Nanobody variants against a Streptomyces HEPN domain-containing protein

The target, a HEPN domain-containing protein from Streptomyces: MRETSRPSNVALGHITLGGSLYEDPQTPQDWEDVALERRSDAVELRRAERHVACLYYLGFTAECFAKALCVARGRTVPRGRDGHNVLVILEQAGFSPQVLPQEVRSFLADRDVALRYQPVLPEDVKIEDEIRAANRFVSWCTTQLRRRSRTHSTGARRRNAP

The starting nanobody, numbered sequentially along its chain: EVQLVESGGGVVQPGGSLRLSCVASRITYDIFLMAWYRQTPGNQRDWLATISDDDYTRYADSVKGRFTVSRDNAKNTVYLQMNSLRPEDTALYYCRDEGGDYWGQGTLVTVSS

Backbone model:
């Protein structure tokens, strides 16, 4: 299943004008899987001392977990610029950011895609503090996802599996 | 590859306590989020508790107040303290690295009179 029946060189068959080559994740589990892959990438970047890239990928981690919450709660996933604003995505999912600790809220508020154009982090940004905040957000998100799956249906867990 | 080994399972009477351990080895990545699950025959694994690398914990409602997850980073070990055990806690208990999708082999807990 991992190699799939679609080799990468045939992906052009569903490209349209203005369209994307890739489909968005569909289920809460699909979004969670992407989020965890991006966090794994961030860990590798941190180990290589690539701090800007590390922090940028932690932003993807947070974004994808928030989108998993949207899907899990039956809400429309924001797109465009709002699809990169984690606080907006959380509100769309029905969560007030105020339920999160201040350090987590600050981390989420500072997620700006323009980070990818910076050669170094500002001196007052400590990567270890950012990683800690991201880890706390991930823990909070997984709790919401696990409780919803248990509370609403064991079948929901099966539907989220491939 | 990360390797996870659970231990501490056994037979205990209702109302009793057990402490499970999960030791991680062959660590090449930052393990930041560890979890405990359990499984009864014929069912999927149920999430119980999660602990982050800074000791931030979360629990399933079914075990909150009875189970406590903790970790010792110097030993690469996560613990599950299980108190006030009930017959329905009888299961195979697994630890998991949530960030890397690695599972242990499980340790059996039997709660019976």
């Amino acid at each position: 299943m991992r190699e799939t029946s679609r080799p990468s060189n045939v992906a052009l068959g569903h490209i349209t004008l203005g369209g994307s080559l890739y489909e968005d994740p569909q289920t809460p589990q699909d979004w969670e899987d992407v989020a965890l892959e991006r966090r794994s990438d961030a860990v590798e970047l941190r180990r290589a001392e690539r701090h800007v890239a590390c922090l940028y990928y932690l932003g993807f981690t947070a974004e994808c977990f928030a989108k998993a919450l949207c899907v899990a709660r039956g809400r429309t996933v924001p797109r465009g610029r709002d699809g990169h604003n984690v606080l907006v995505i959380l509100e769309q999912a029905g969560f007030s950011p105020q339920v999160l600790p201040q350090e987590v809220r600050s981390f989420l508020a500072d997620r700006d895609v323009a980070l990818r154009y910076q050669p170094v982090l500002p001196e007052d940004v400590k990567i270890e503090d950012e990683i800690r905040a991201a880890n706390r957000f991930v823990s909070w998100c997984t709790t919401q996802l696990r409780r919803r799956s248990r509370t609403h249906s064991t079948g929901a867990r099966r539907r989220n599996a491939p | 590859e990360v390797q996870l080994v659970e231990s501490g399972g056994g037979v205990v009477q209702p109302g009793g306590s057990l402490r499970l351990s999960c030791v991680a080895s062959r660590i090449t990545y930052d393990i930041f989020l560890m979890a405990w699950y359990r499984q009864t025959p014929g069912n999927q694994r149920d999430w119980l508790a999660t602990i982050s690398d800074d000791d931030y914990t979360r629990y399933a409602d079914s075990v909150k107040g009875r189970f406590t997850v903790s970790r010792d980073n110097a030993k690469n070990t996560v613990y599950l303290q299980m108190n006030s055990l009930r017959p329905e806690d009888t299961a195979l208990y697994y630890c998991r690295d949530e960030g890397g999708d690695y599972w242990g082999q499980g340790t059996l807990v039997t709660v019976s009179s």

All structures and binding outcomes described here were computed predictions, not measurements.

(1) Glycine 99 in the binder's CDR3 was changed to threonine. The starting design, the first running best, had no reliable pose from which to read contacts. Modelled with the target, the variant was seemingly a weaker binder. It too lacked a dependable pose, leaving the result unexplained.

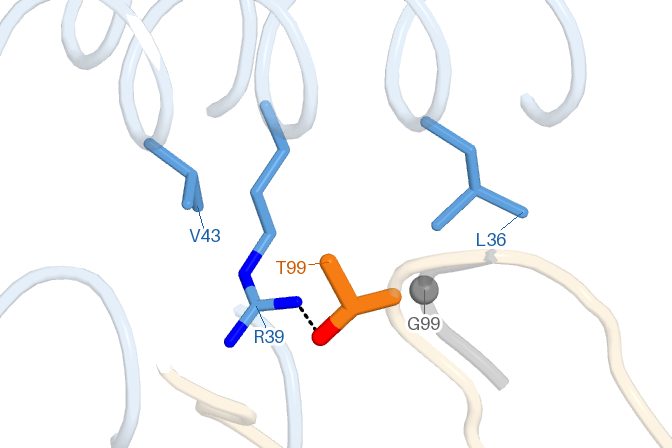
Glycine 99 to threonine with target Leu36, Arg39 and Val43; close-ups show the old side chain in gray, the new in orange and target residues in blue. The close-ups each come from a single predicted structure, whose polar contacts are dashed; only those that persist from model to model count as bonds in the text.

(2) Tyrosine 56 in CDR2 was changed to phenylalanine and glycine 100 in CDR3 to arginine, neither having defined contacts. This form was predicted to perform worse than the running best. Its placement remained uncertain, so no contact could account for the decline.

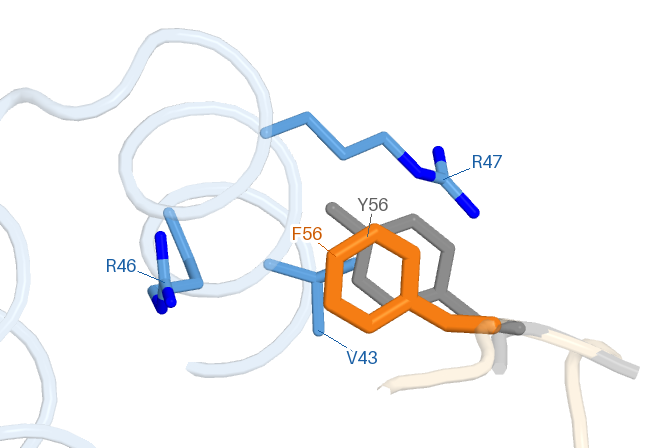
Tyrosine 56 to phenylalanine, overlaid on the variant's pose, with target Val43, Arg46 and Arg47.

(3) Arginine 58 in CDR2 was changed to aspartate and glycine 99 to threonine, again without known contacts. The prediction, in brief, was far better, and both replacements were carried forward. A defined pose emerged: Asp58 lay against target Thr143 and formed a salt bridge with Arg147, while binder Thr99 rested on target Leu36. Since Thr99 alone had not helped, the aspartate appeared decisive, probably by turning repulsion from an arginine-rich helix into attraction.

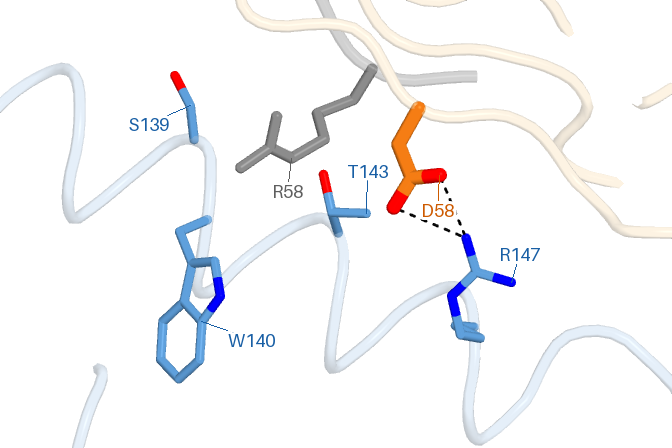
Arginine 58 to aspartate with target Ser139, Trp140, Thr143 and Arg147.

(4) Aspartate 53 in CDR2, which grazed target Asn135, was changed to tyrosine, and arginine 96 in CDR3, close to the like charge of target Arg146, to lysine. Relative to the running best, the predicted interaction became much weaker. No reliable pose survived. Lysine preserved the positive charge while tyrosine removed an acid and added bulk, but their effects could not be separated.

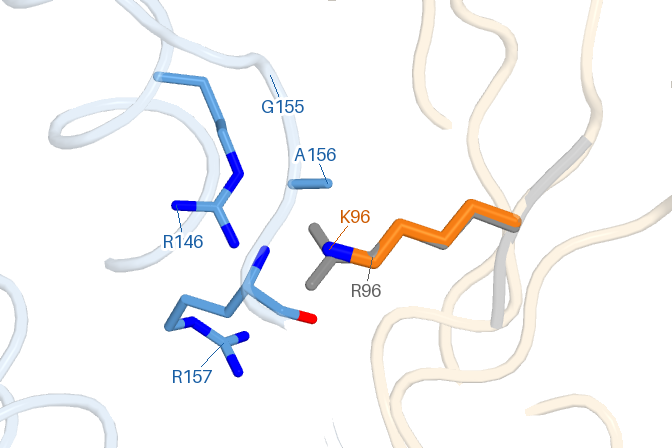
Arginine 96 to lysine, overlaid on the earlier pose, with target Arg146 and Arg157.

(5) Phenylalanine 32 in CDR1, which packed against target Arg39, Asn135 and Val138, was changed to asparagine. Versus the running best, the variant was expected to bind far worse. The model could no longer place it with confidence. A small polar amide probably could not substitute for the ring's broad nonpolar surface.

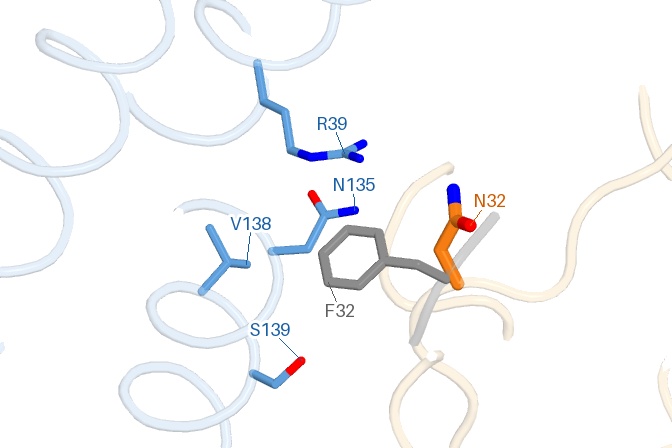
Phenylalanine 32 to asparagine, overlaid on the earlier pose, with target Arg39, Asn135 and Val138.

(6) Tyrosine 29 in CDR1, resting on target Val43, was changed to aspartate, and aspartate 54 in CDR2, salt-bridged to target Arg136, to alanine. The modelled complex indicated a much weaker binder. In a different pose, Asp29 made a backbone hydrogen bond to target Arg47, and Ala54 had no lasting partner. Losing either the aromatic packing or the ion pair could have been responsible.

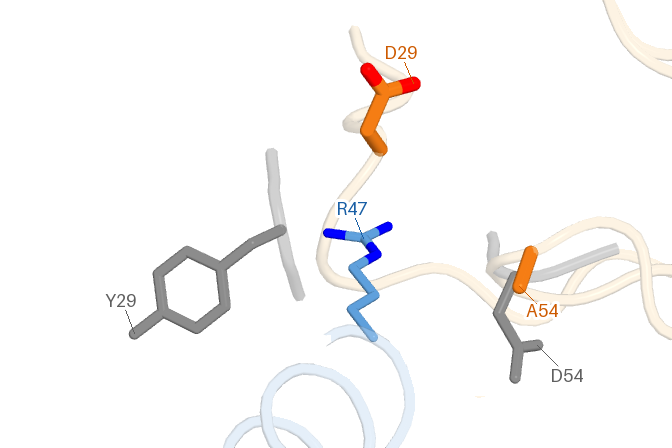
Tyrosine 29 to aspartate and aspartate 54 to alanine, overlaid on the variant's pose, with target Arg47.

(7) Tyrosine 29, against target Val43, was changed to threonine, and arginine 96, near target Arg146, to leucine. This form performed far worse than the running best in the prediction. It had no trustworthy pose. Any relief of charge repulsion was apparently outweighed, perhaps by loss of the tyrosine ring or of a structural role for Arg96.

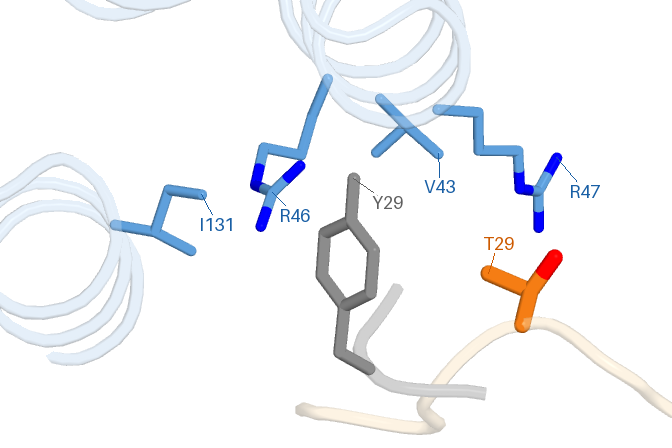
Tyrosine 29 to threonine, overlaid on the earlier pose, with target Val43, Arg46, Arg47 and Ile131.

(8) Tyrosine 56, which covered target Arg136, Ser139, Trp140 and Thr143, was changed to arginine, and aspartate 101 in CDR3, without a steady contact, to serine. In a word, the computed outcome was worse. Arg56 packed only against target Arg136, a like charge, and Ser101 brushed target Leu36. The pose shifted, separating binder Asp61 from its salt-bridge partner, target Arg147, and binder Thr99 from Leu36. Exchanging a ring for a repelled cation was a plausible cause, though it was not isolated.

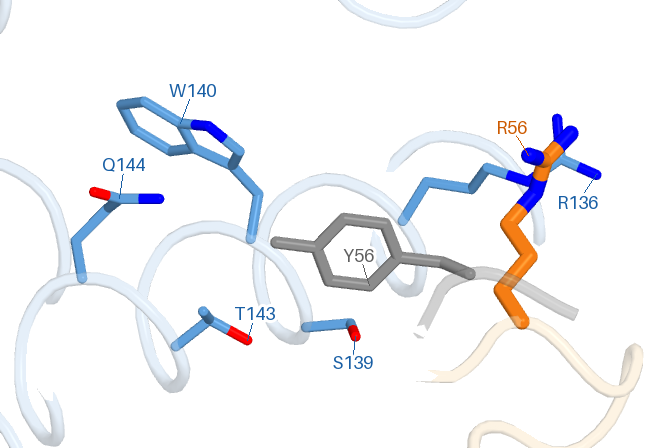
Tyrosine 56 to arginine with target Arg136, Ser139, Trp140 and Thr143.

(9) Tyrosine 56, on the same target patch, was changed to aspartate alone. Relative to the running best, this made the predicted interaction much weaker. No dependable pose remained. Although an acid might have complemented target Arg136, the site seemed to need a ring's packing more than a charge.

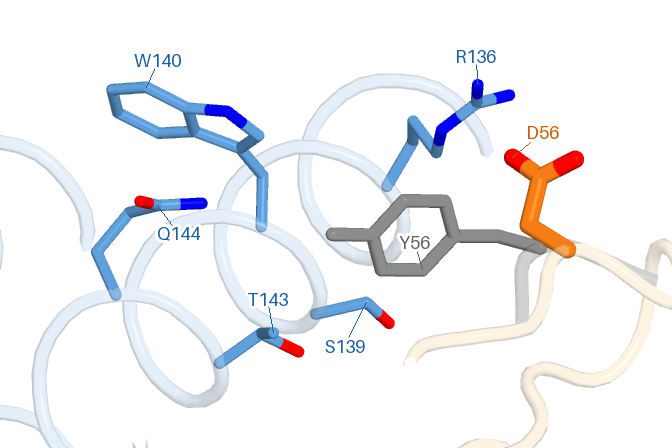
Tyrosine 56 to aspartate, overlaid on the earlier pose, with target Arg136, Ser139, Trp140 and Thr143.

(10) Tyrosine 59 in CDR2, which made a backbone hydrogen bond to target Arg147, was changed to phenylalanine. The variant was computed to bind better than the running best and took its place. The backbone bond persisted, and binder Thr50 gained a hydrogen bond to target Thr143. Any benefit of removing the hydroxyl was probably indirect, through a small adjustment of the loop.

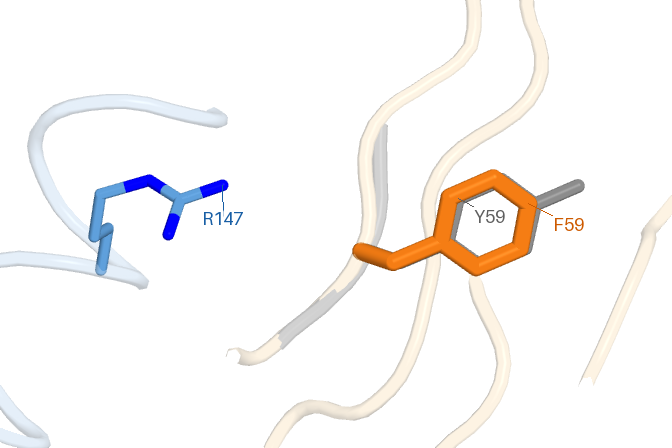
Tyrosine 59 to phenylalanine with target Arg147.

(11) Tyrosine 56, still spanning target Arg136, Ser139, Trp140 and Thr143, was changed to phenylalanine, and glycine 100, without a stable contact, to arginine. Modelled in the complex, the variant was seemingly a stronger binder, and both replacements were kept. Phe56 covered the same patch, while Arg100 just reached target Ser40. With a shift in pose, binder Asp58 gained a hydrogen bond to target Thr143, binder Thr50 traded its hydrogen bond there for packing, and binder Asp61 lost its bridge to target Arg147. Neither replacement could be credited alone. The same pair had fared worse in variant 2, suggesting that it helped only once the binder was anchored.

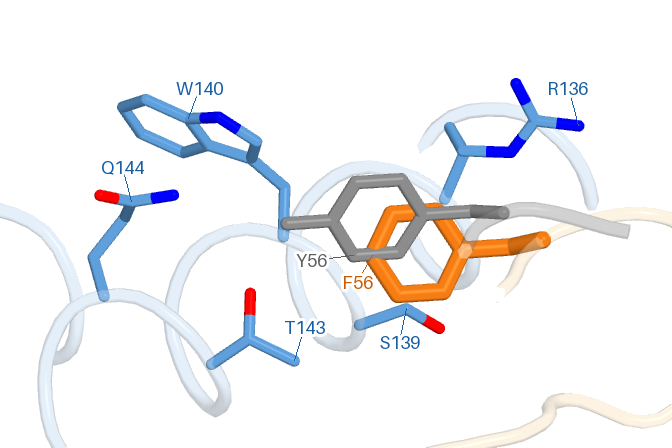
Tyrosine 56 to phenylalanine with target Arg136, Ser139, Trp140 and Thr143.

(12) Phenylalanine 32, against target Arg39, Asn135 and Val138, was changed to leucine, and aspartate 58, bonded to target Thr143 and Arg147, to alanine. This form was predicted to perform far worse than the running best. The binder settled differently, with Leu32 on target Thr142 and Ala58 on target Glu128, Ile131 and Arg132. Removing a ring and a salt bridge together probably left too little to hold the former arrangement.

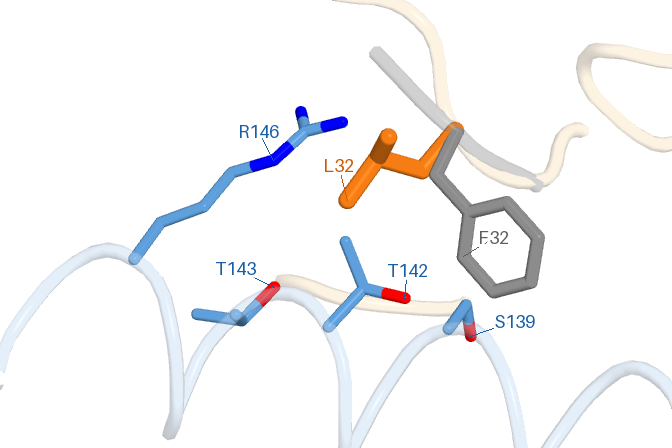
Phenylalanine 32 to leucine, overlaid on the variant's pose, with target Ser139, Thr142, Thr143 and Arg146.

(13) Phenylalanine 59, with its backbone bond to target Arg147, and threonine 99, on target Leu36, were each changed to glutamate. The forecast, in a word, was worse. Both contacts persisted, and Glu99 added a salt bridge to target Arg39, but the pose shifted and binder Phe56 left target Trp140 and Thr143. The new ion pair apparently did not repay the lost packing.

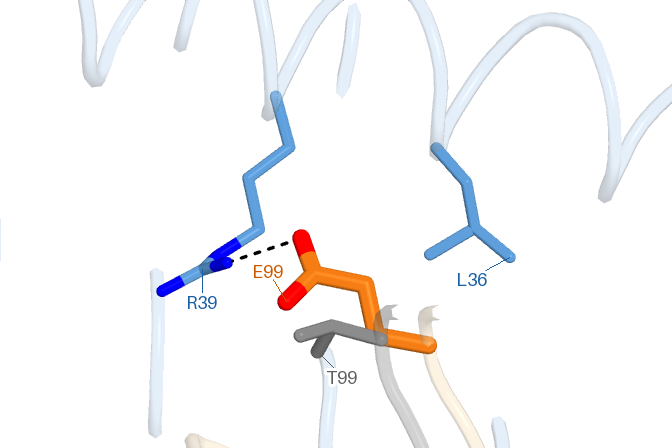
Threonine 99 to glutamate with target Leu36 and Arg39.

(14) Threonine 99, touching target Leu36, was changed to isoleucine alone. Relative to the running best, the computed interaction became much weaker. Ile99 still met Leu36 and made a backbone hydrogen bond to target Arg146, but in a different pose. The position may have tolerated extra size poorly, although the contacts did not establish why.

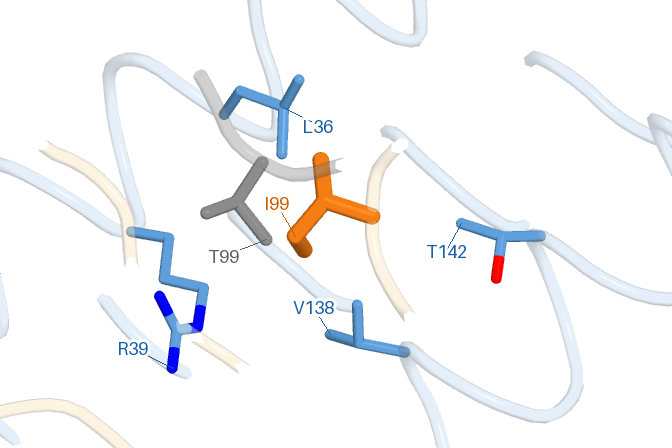
Threonine 99 to isoleucine with target Leu36, Arg39, Val138 and Thr142.

(15) Aspartate 58, engaged with target Thr143 and Arg147, was changed to glutamine, and arginine 100, skimming target Ser40, to glycine. Versus the running best, the variant was expected to bind far worse. Gln58 kept the hydrogen bond and packing at Thr143 but not the salt bridge, and Gly100 had no steady contact. As the pose shifted, binder Thr50 and Phe56 left Thr143, and Phe56 also left target Trp140. The missing negative charge was the likelier cause, though the replacements were not separated.

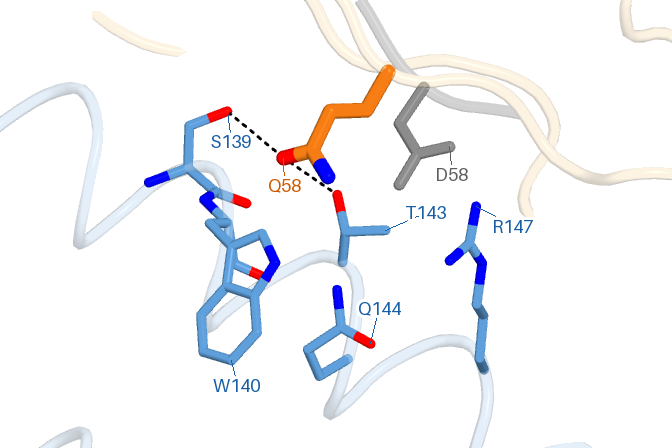
Aspartate 58 to glutamine with target Ser139, Trp140, Thr143 and Arg147.

(16) Threonine 50 in CDR2, against target Thr143, was changed to lysine, and phenylalanine 56, on the patch around target Trp140, to leucine. The modelled variant was seemingly a much weaker binder. Its pose could not be fixed. Lysine may have crowded a close contact with unwelcome charge, and leucine lacked the flat face of a ring; either might have sufficed.

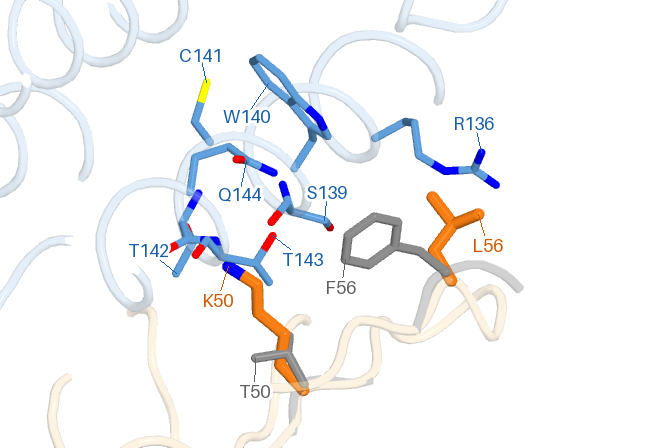
Phenylalanine 56 to leucine and threonine 50 to lysine, overlaid on the earlier pose, with target Arg136, Ser139, Trp140 and Thr143.

(17) Phenylalanine 56, over target Arg136, Ser139, Trp140 and Thr143, was changed to glutamate. Against the target, this form was predicted to perform far worse than the running best. Glu56 moved to form salt bridges with target Arg46 and Arg132 and to pack against Glu128 and Ile131. Meanwhile binder Trp47 and Thr50 lost target Thr143, and binder Glu98 lost target Thr142. Salt bridges elsewhere seemingly could not replace aromatic packing on the helix.

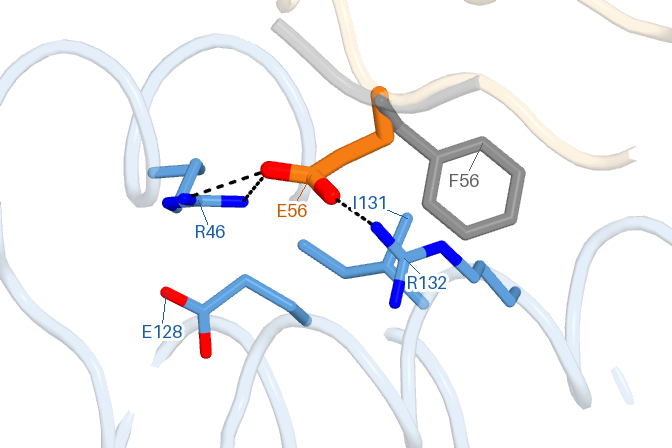
Phenylalanine 56 to glutamate, overlaid on the variant's pose, with target Arg46, Glu128, Ile131 and Arg132.

The best design was variant 11, which carried Phe56, Asp58, Phe59, Thr99 and Arg100. It had a confidently modelled interface and was predicted to bind far better than the start.

Its sequence: EVQLVESGGGVVQPGGSLRLSCVASRITYDIFLMAWYRQTPGNQRDWLATISDDDFTDFADSVKGRFTVSRDNAKNTVYLQMNSLRPEDTALYYCRDETRDYWGQGTLVTVSS

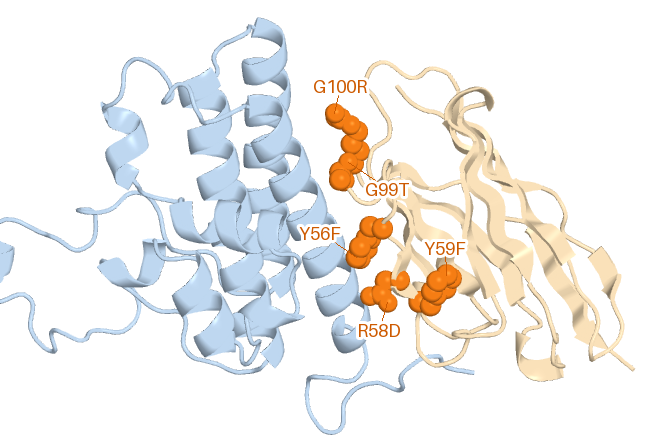
The final complex, with the target in pale blue, the binder in pale orange and side chains differing from the start as orange spheres.

The predictions favored a binder that laid aromatic rings on the target's helices and met their arginines with well-placed acids. The clearest preferences were a ring at binder position 56, over target Arg136, Ser139, Trp140 and Thr143; phenylalanine at 32, against target Arg39, Asn135 and Val138; and aspartate at 58, joining target Thr143 and Arg147. Phenylalanine was preferred at 59, and threonine over larger residues at 99, beside target Leu36.

Other contacts in the final model were not tested singly. Binder Asp54 and Glu98 paired with target Arg136 and Arg146, binder Tyr29 met target Glu44 and Arg47, and binder Thr50 lay on target Thr143. From the framework, Tyr37 hydrogen-bonded to target Arg146, and Trp47 packed along target Thr143, Arg146 and Arg147.

The predictions disfavored charge of either sign at 56, a small polar residue at 32, loss of the acid at 58, and new salt bridges gained at the expense of central packing. Binder Arg96 stayed despite its like-charged neighbor, target Arg146, since neither variant that replaced it was predicted to improve binding.